Interviewer: What chemical problem does this site pose?

Designer: The target is the histidine phosphotransferase ChpT C-terminal domain-containing protein from Sphingosinicellaceae. The site is largely helical, mixing leucines, isoleucines and methionines with arginines and small polar residues. A binder has to cover the greasy parts without stranding the polar ones. All structures and binding effects here are computed, not measured.

Interviewer: The target sequence is: MTDTTQFLVRWLCHDLATPIASVMTASELLDDDTPDPEINELIMAGARRLSARLRLVRLALGAADSAMSSAALGKLVREGLPDARVDWQFAGDAADGMAPLVAGCAMLTADLNRLRGLTVTNLGVQADGDCTWPDSVAAVFAGAPPSCNRSAVAAMLMAAGARTGKTISCDSSGLHWQ

The starting minibinder, our first reference, is: MEEFLRFLKKFDRFLEDAENSDLSEEEAEERKERIIERMDEFLEVYDEYAEEVGEGNFVEFYN

Predicted structure:
Amino acid sequence: MTDTTQFLVRWLCHDLATPIASVMTASELLDDDTPDPEINELIMAGARRLSARLRLVRLALGAADSAMSSAALGKLVREGLPDARVDWQFAGDAADGMAPLVAGCAMLTADLNRLRGLTVTNLGVQADGDCTWPDSVAAVFAGAPPSCNRSAVAAMLMAAGARTGKTISCDSSGLHWQ
Amino acid sequence: MEEFLRFLKKFDRFLEDAENSDLSEEEAEERKERIIERMDEFLEVYDEYAEEVGEGNFVEFYN
Repeated sequence: MTDTTQFLVRWLCHDLATPIASVMTASELLDDDTPDPEINELIMAGARRLSARLRLVRLALGAADSAMSSAALGKLVREGLPDARVDWQFAGDAADGMAPLVAGCAMLTADLNRLRGLTVTNLGVQADGDCTWPDSVAAVFAGAPPSCNRSAVAAMLMAAGARTGKTISCDSSGLHWQ
Repeated sequence: MEEFLRFLKKFDRFLEDAENSDLSEEEAEERKERIIERMDEFLEVYDEYAEEVGEGNFVEFYN
């Protein structure tokens, strides 16, 4: 299967389109003749959310420094997942390679299950609620090649896990690495 | 603000084009790296603008 990167590019475009559109829509309310600080604040709030999402996605892709403190990683994850309450219980500095794995697993779990709450530990991401995994995603964690955008993200995480000696599994409680 | 929004508009168009393209695996890898470069550029522009707004303080922005 050689379509993994093509699926991942499609996913990136979809993932970034919504927060970008939010900022652009807010910007259409600007009136050059009558500055409105509430509209400017709306644009900046959208930009802040977009910035936080870009940082999270960049890290999950392995395109950022992966060695970081627990606090820095927790901030990145919380800010990139603004609709979820993140109970951050990841102890100690993230060793080289762990931050992409942790960031990506938190992102995938929250997004696919539309979670309002999750707990991140040194062993995985625990959902505040039951997780239902698309068959294509679960198949990738079981060793199958990706077949769609979302399963390409799972394949990316499998590769991140492999680089740090971790195996990823999914179940009704969340996403775990060991 | 105006430079930031202009950049974002170009980024949005780039993503639309990237999504709608039929790419080989090699082209897709190059496109992924270009998206990451655009993300990095946006974050640079955003950080500069956010610093300017913070230095101009929220009082002026919200008044």

How does the binder replacement p.Glu29Arg fare?

Designer: Glu29, in helix 2, rests against target Thr5 and hydrogen-bonds to it. The mutant is a predicted loss. Arginine only grazes Thr5, and binder Glu25 also loses its bond there. That hydroxyl probably suits an acceptor better than a long, positive donor.

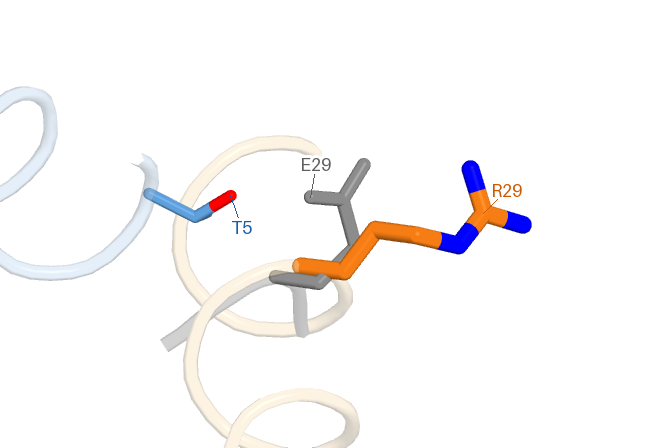
p.Glu29Arg beside target Thr5, with the old side chain gray, the new one orange and target residues blue. In every panel, a dashed line is a polar contact in that particular model; the description keeps to bonds found in a majority of the models.

Interviewer: What about p.Phe61Leu?

Designer: Binder Phe61, in helix 3, has no lasting contact with the target. Computed binding goes up, and this mutant becomes the reference. Leucine makes no lasting contact either, so the contacts leave the gain unexplained.

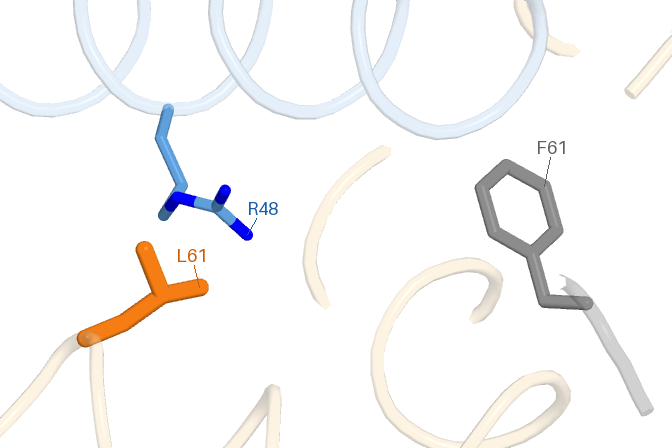
p.Phe61Leu near target Arg48, with the old binder superimposed on the new pose.

Interviewer: And p.Asp22Glu?

Designer: Asp22, in the loop between the first two helices, brushes target Gln6. The result is a large predicted loss. Glutamate forms a salt bridge with target Arg10, but binder Glu25 loses its packing and backbone bond with target Thr5. The new pairing may pull the loop out of position.

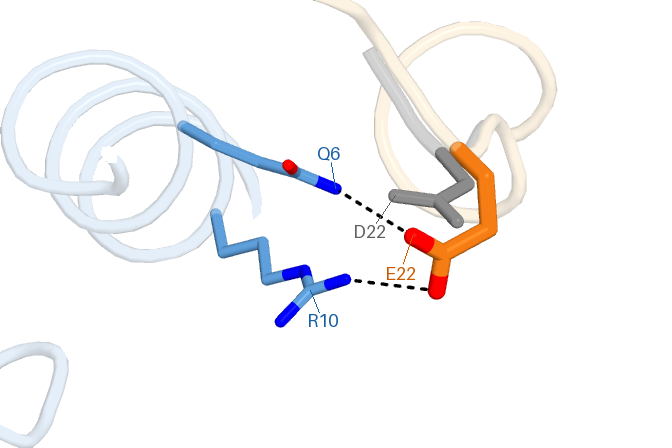
p.Asp22Glu with target Gln6 and Arg10.

Interviewer: What does p.Glu60Phe do?

Designer: Glu60, in helix 3, makes no consistent target contact. The replacement is predicted to be tolerated, and the reference stays. The ring finds no partner either, which probably explains the indifference.

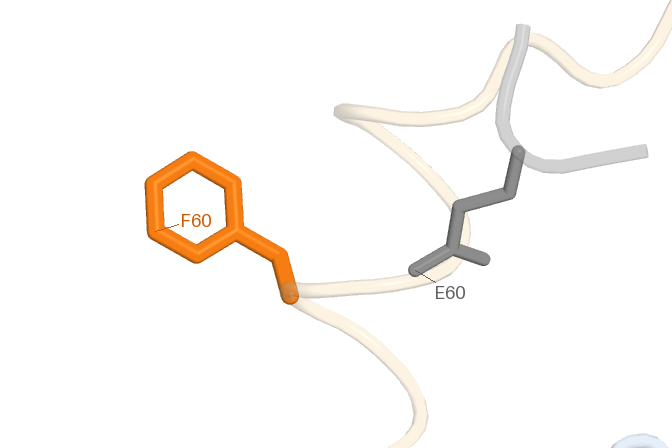
p.Glu60Phe, with the old binder superimposed on the new pose and no target residue close enough to draw.

Interviewer: How about p.Met1Ile?

Designer: The binder's first residue lies against target Ile43. Computed binding goes down. Isoleucine only skims target Asn40 and Ile43, and binder Leu8 leaves target Leu50, although binder Lys32 gains contact with target Thr5. A shorter, branched side chain seems to lack methionine's reach.

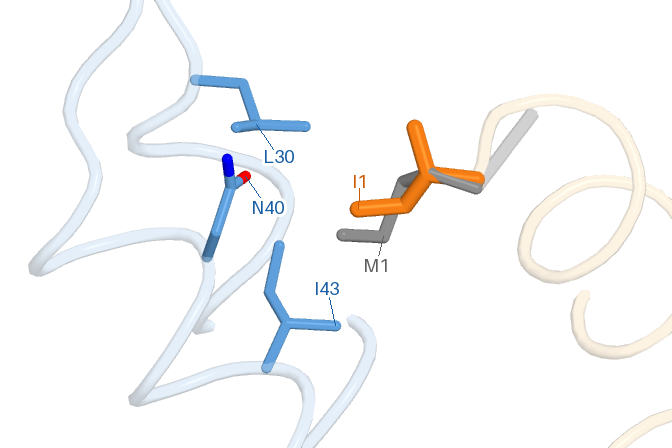
p.Met1Ile with target Leu30, Asn40 and Ile43.

Interviewer: What happens with p.Asp22Ser?

Designer: This is again the loop aspartate that brushes target Gln6. Serine is computed to be unfavorable. It has no stable contact, binder Glu25 loses the same interactions with target Thr5, and binder Glu55 comes near the like-charged target Glu41. With both longer and smaller residues losing, I infer that aspartate helps shape the loop.

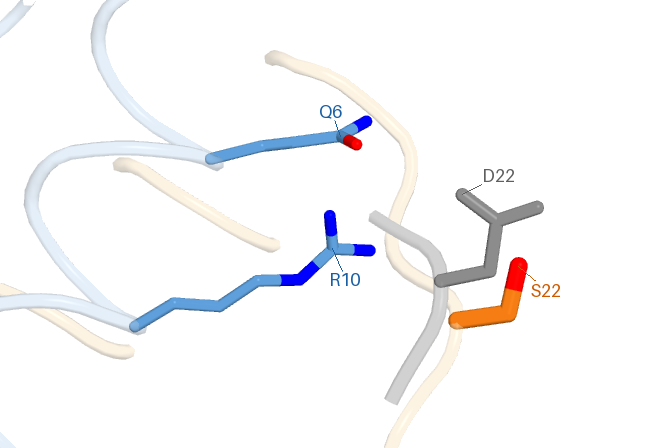
p.Asp22Ser with target Gln6 and Arg10.

Interviewer: And p.Tyr62Leu?

Designer: Tyr62, in helix 3, has no regular partner on the target. Computed binding is essentially unchanged, so we keep the reference. Leucine has no partner either, suggesting the ring adds little to the interface.

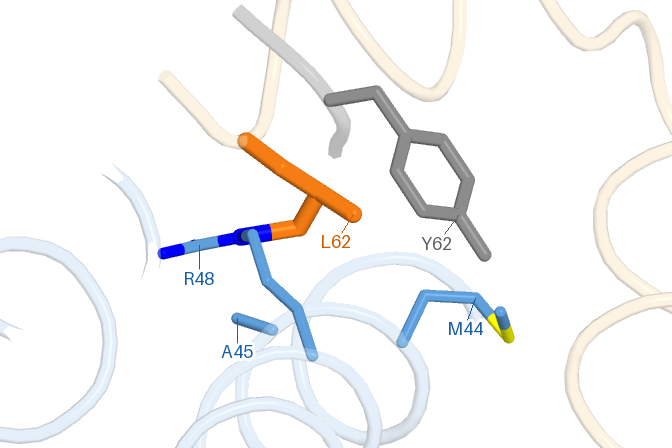
p.Tyr62Leu near target Met44, Ala45 and Arg48, with the old binder superimposed on the new pose.

Interviewer: What comes of p.Met39Asn?

Designer: Met39, in helix 2, nestles among target Leu16, Leu54, Val57 and Arg58. Asparagine is predicted to be damaging. It touches only Leu54, hydrogen-bonding to its backbone. Binder Leu8 leaves target Leu50, and binder Glu25 loses its bonds to target Thr5. A polar bond apparently cannot repay the loss of hydrophobic filling.

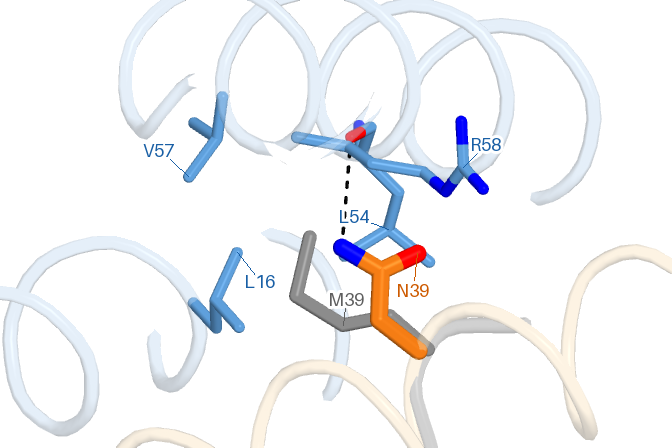
p.Met39Asn with target Leu16, Leu54, Val57 and Arg58.

Interviewer: How does p.Ala28Glu do?

Designer: Ala28, early in helix 2, sits against target Thr5 and Gln6. This one is a predicted loss. Glutamate keeps both contacts, but the backbone bond from binder Leu23 to Gln6 disappears. The larger, charged residue may crowd a close approach.

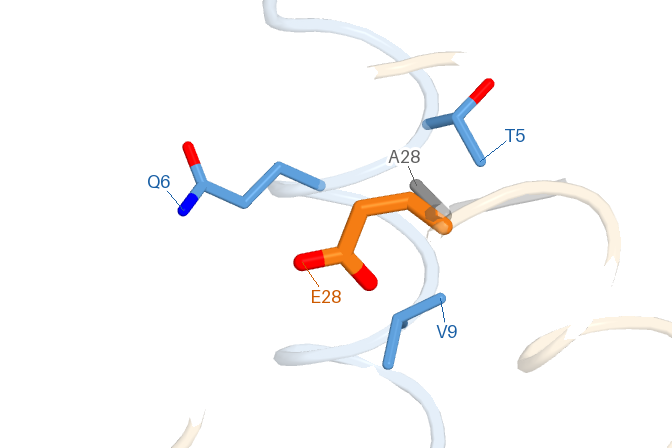
p.Ala28Glu with target Thr5, Gln6 and Val9.

Interviewer: What about p.Leu15Tyr?

Designer: Leu15, in helix 1, meets target Cys13 and Leu16. Computed binding goes down sharply. Tyrosine keeps only Cys13, binder Leu8 loses target Ile20 and Leu50, and binder Leu23 loses its bond to target Gln6. The bulky ring probably levers helix 1 off its hydrophobic bed.

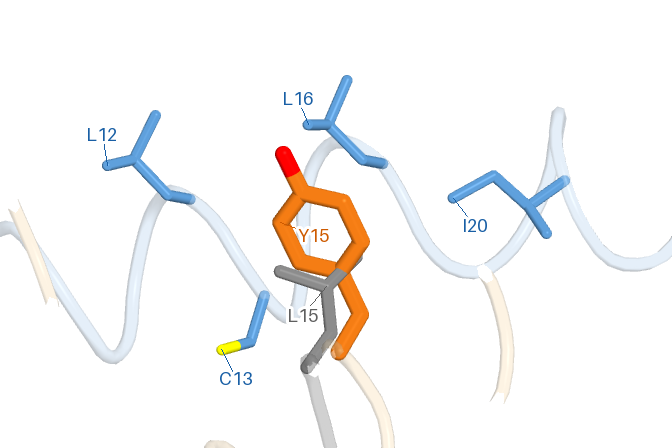
p.Leu15Tyr with target Leu12, Cys13, Leu16 and Ile20.

Interviewer: And p.Lys32Arg?

Designer: Lys32, in helix 2, lightly touches target Leu8, Val9 and Leu12. Arginine is computed to be strongly unfavorable. It hydrogen-bonds to the backbone of target Leu61, but binder Glu25 loses its bonds to target Thr5, and binder Leu8 leaves target Leu50. The charge is the same, so the broader tip may be unsettling the fit.

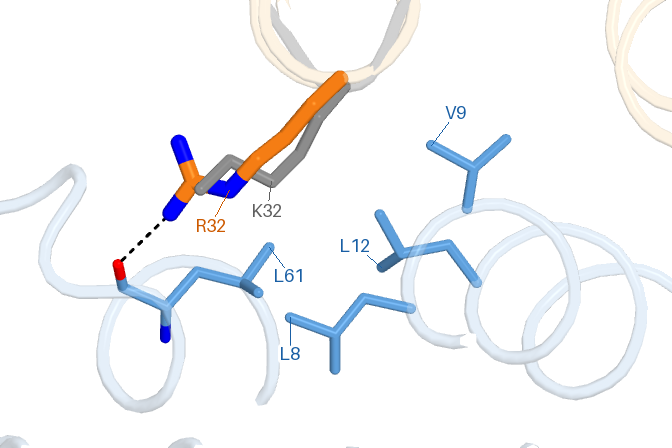
p.Lys32Arg with target Leu8, Val9, Leu12 and Leu61.

Interviewer: What is predicted for p.Tyr49Phe?

Designer: Tyr49, in helix 2, leans on target Met44. Removing its hydroxyl brings a large predicted loss. Phenylalanine still meets Met44, while binder Leu8 loses target Leo50 and binder Glu25 loosens from target Thr5. The local contacts do not explain so large an effect.

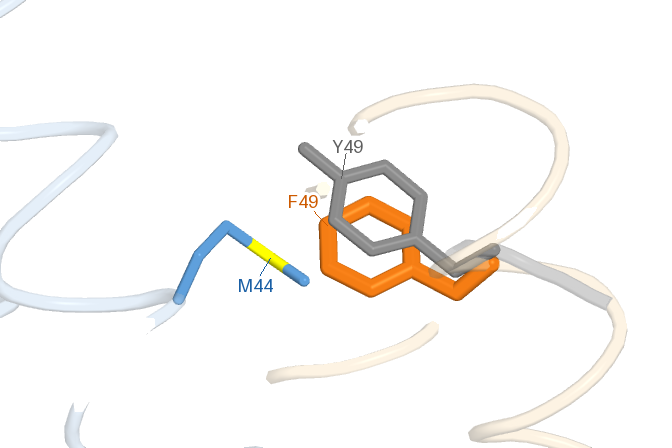
p.Tyr49Phe with target Met44.

Interviewer: How does p.Leu43Phe fare?

Designer: Binder Leu43, in helix 2, contacts target Ser51, Leu54 and Arg55. The replacement is predicted to be advantageous and joins Leu61 in the reference. Phenylalanine covers target Leu54, Arg55 and Arg58, and a flat ring plausibly suits those arginine side chains. Binder Tyr49 gains target Ala47, and binder Val53 gains target Met44. In exchange, binder Met39 gives up target Leu16 and Val57, and binder Asp40 stops nestling against Arg58, though their salt bridge remains.

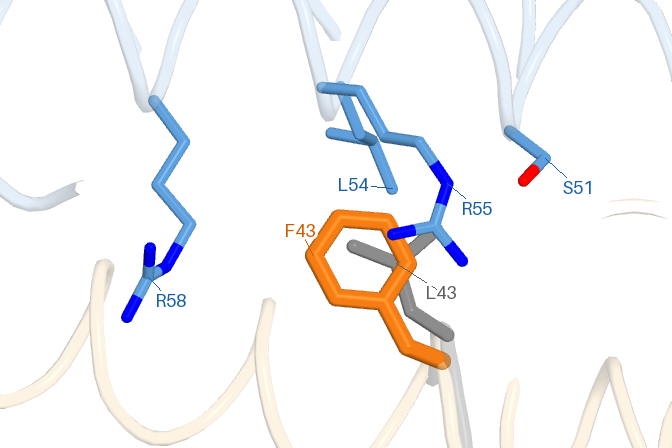
p.Leu43Phe with target Ser51, Leu54, Arg55 and Arg58.

Interviewer: And p.Tyr46Phe?

Designer: Tyr46, in helix 2, spans target Met44, Ala47, Arg48 and Ser51. Computed binding goes down. The ring keeps these partners, and binder Glu25 moves away from the like-charged target Asp3, but binder Leu8 loses target Leu50 and binder Tyr49 loses Ala47. The hydroxyl may suit these partly polar surroundings, though no specific bond accounts for it.

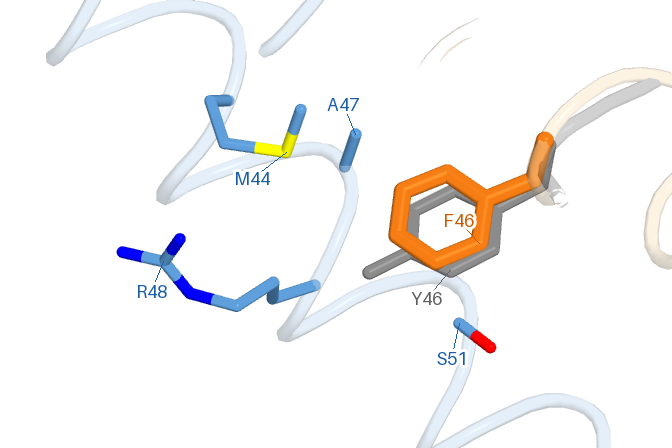
p.Tyr46Phe with target Met44, Ala47, Arg48 and Ser51.

Interviewer: What about p.Val59Leu?

Designer: Val59, in helix 3, does not consistently reach the target. Leucine is predicted to be tolerated, leaving the reference in place. Its extra carbon apparently finds nothing on the target to hold.

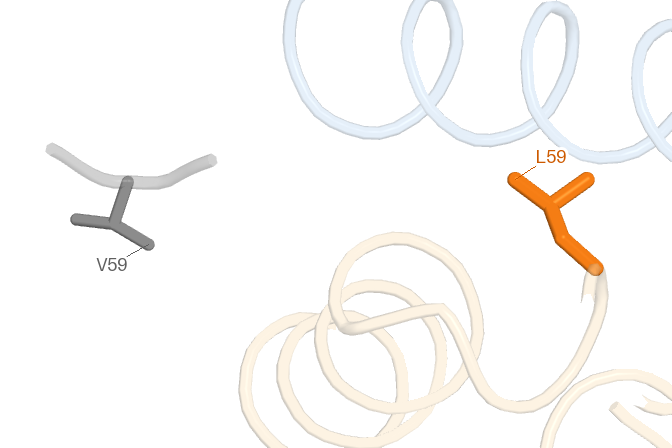
p.Val59Leu, with the old binder superimposed on the new pose and no target residue close enough to draw.

Interviewer: What happens with p.Phe43Ala?

Designer: Binder Phe43 lies across target Leu54, Arg55 and Arg58. Alanine gives a predicted loss. It holds none of them, although binder Met39 regains target Val57. Since phenylalanine outdoes both leucine and alanine, this patch appears to reward a broad side chain.

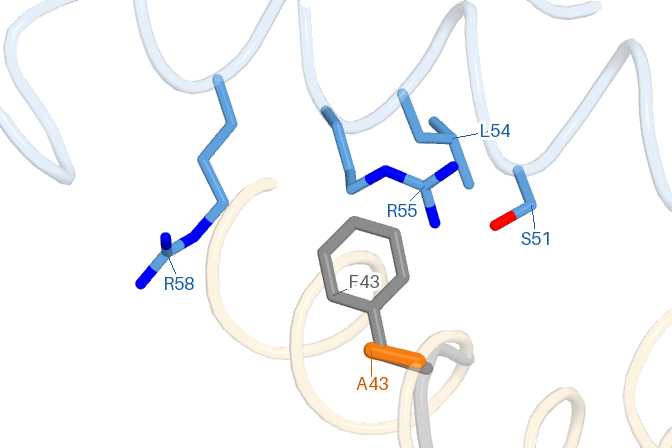
p.Phe43Ala with target Ser51, Leu54, Arg55 and Arg58.

Interviewer: And p.Val59Gln?

Designer: The valine still has no lasting target contact. Glutamine is computed to be neutral and is not carried forward. It also stays unengaged, so this position seems to accept polar and nonpolar residues alike.

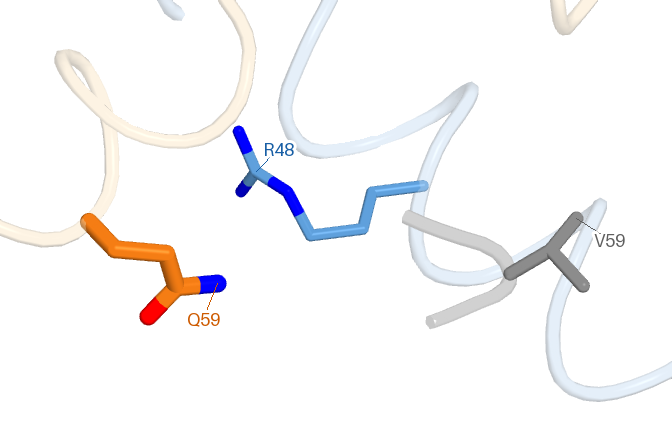
p.Val59Gln near target Arg48, with the old binder superimposed on the new pose.

Interviewer: Which design is best overall?

Designer: The one carrying p.Phe61Leu and p.Leu43Phe. It shows a large predicted gain over the start, and its interface is modelled with confidence.

Its sequence is: MEEFLRFLKKFDRFLEDAENSDLSEEEAEERKERIIERMDEFFEVYDEYAEEVGEGNFVELYN

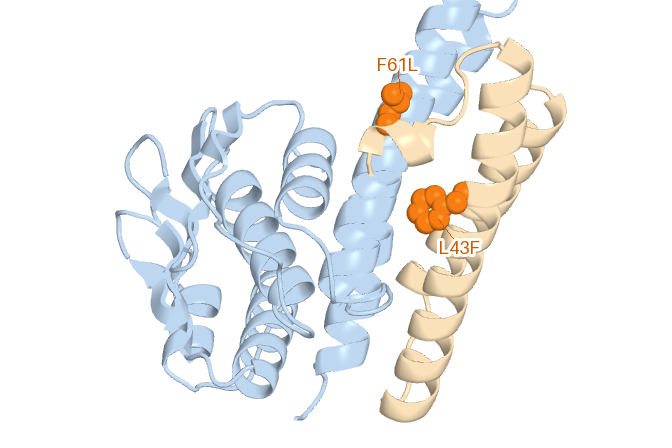
The final complex, with the target pale blue, the binder pale orange and side chains differing from the start as orange spheres.

Interviewer: So what does this target want from a binder?

Designer: The predictions favor a close hydrophobic fit along two binder helices. In helix 1, Leu8 covers target Ile20, Val23, Met24 and Leu50, while position 15 prefers leucine to tyrosine against target Cys13 and Leu16. Just before that helix, position 1 prefers methionine's reach.

In helix 2, they favor methionine at 39 and an aromatic ring at 43, over target Leu54 and the neighboring arginines, with binder Asp40 pairing with target Arg58. Positions 46 and 49 do better with tyrosine than phenylalanine near target Met44.

Around target Thr5 and Gln6, they favor hydrogen bonds from binder Glu25, Glu29 and the Leu23 backbone, with aspartate at 22, a small alanine at 28 and lysine at 32. In helix 3, leucine is preferred at 61 for unclear reasons, while 59, 60 and 62 tolerate the replacements tried.

Avoid crowding the snug positions, removing those tyrosine hydroxyls, or adding a polar bond at the expense of existing contacts. Several mutants gain a hydrogen bond or salt bridge and still lose predicted binding.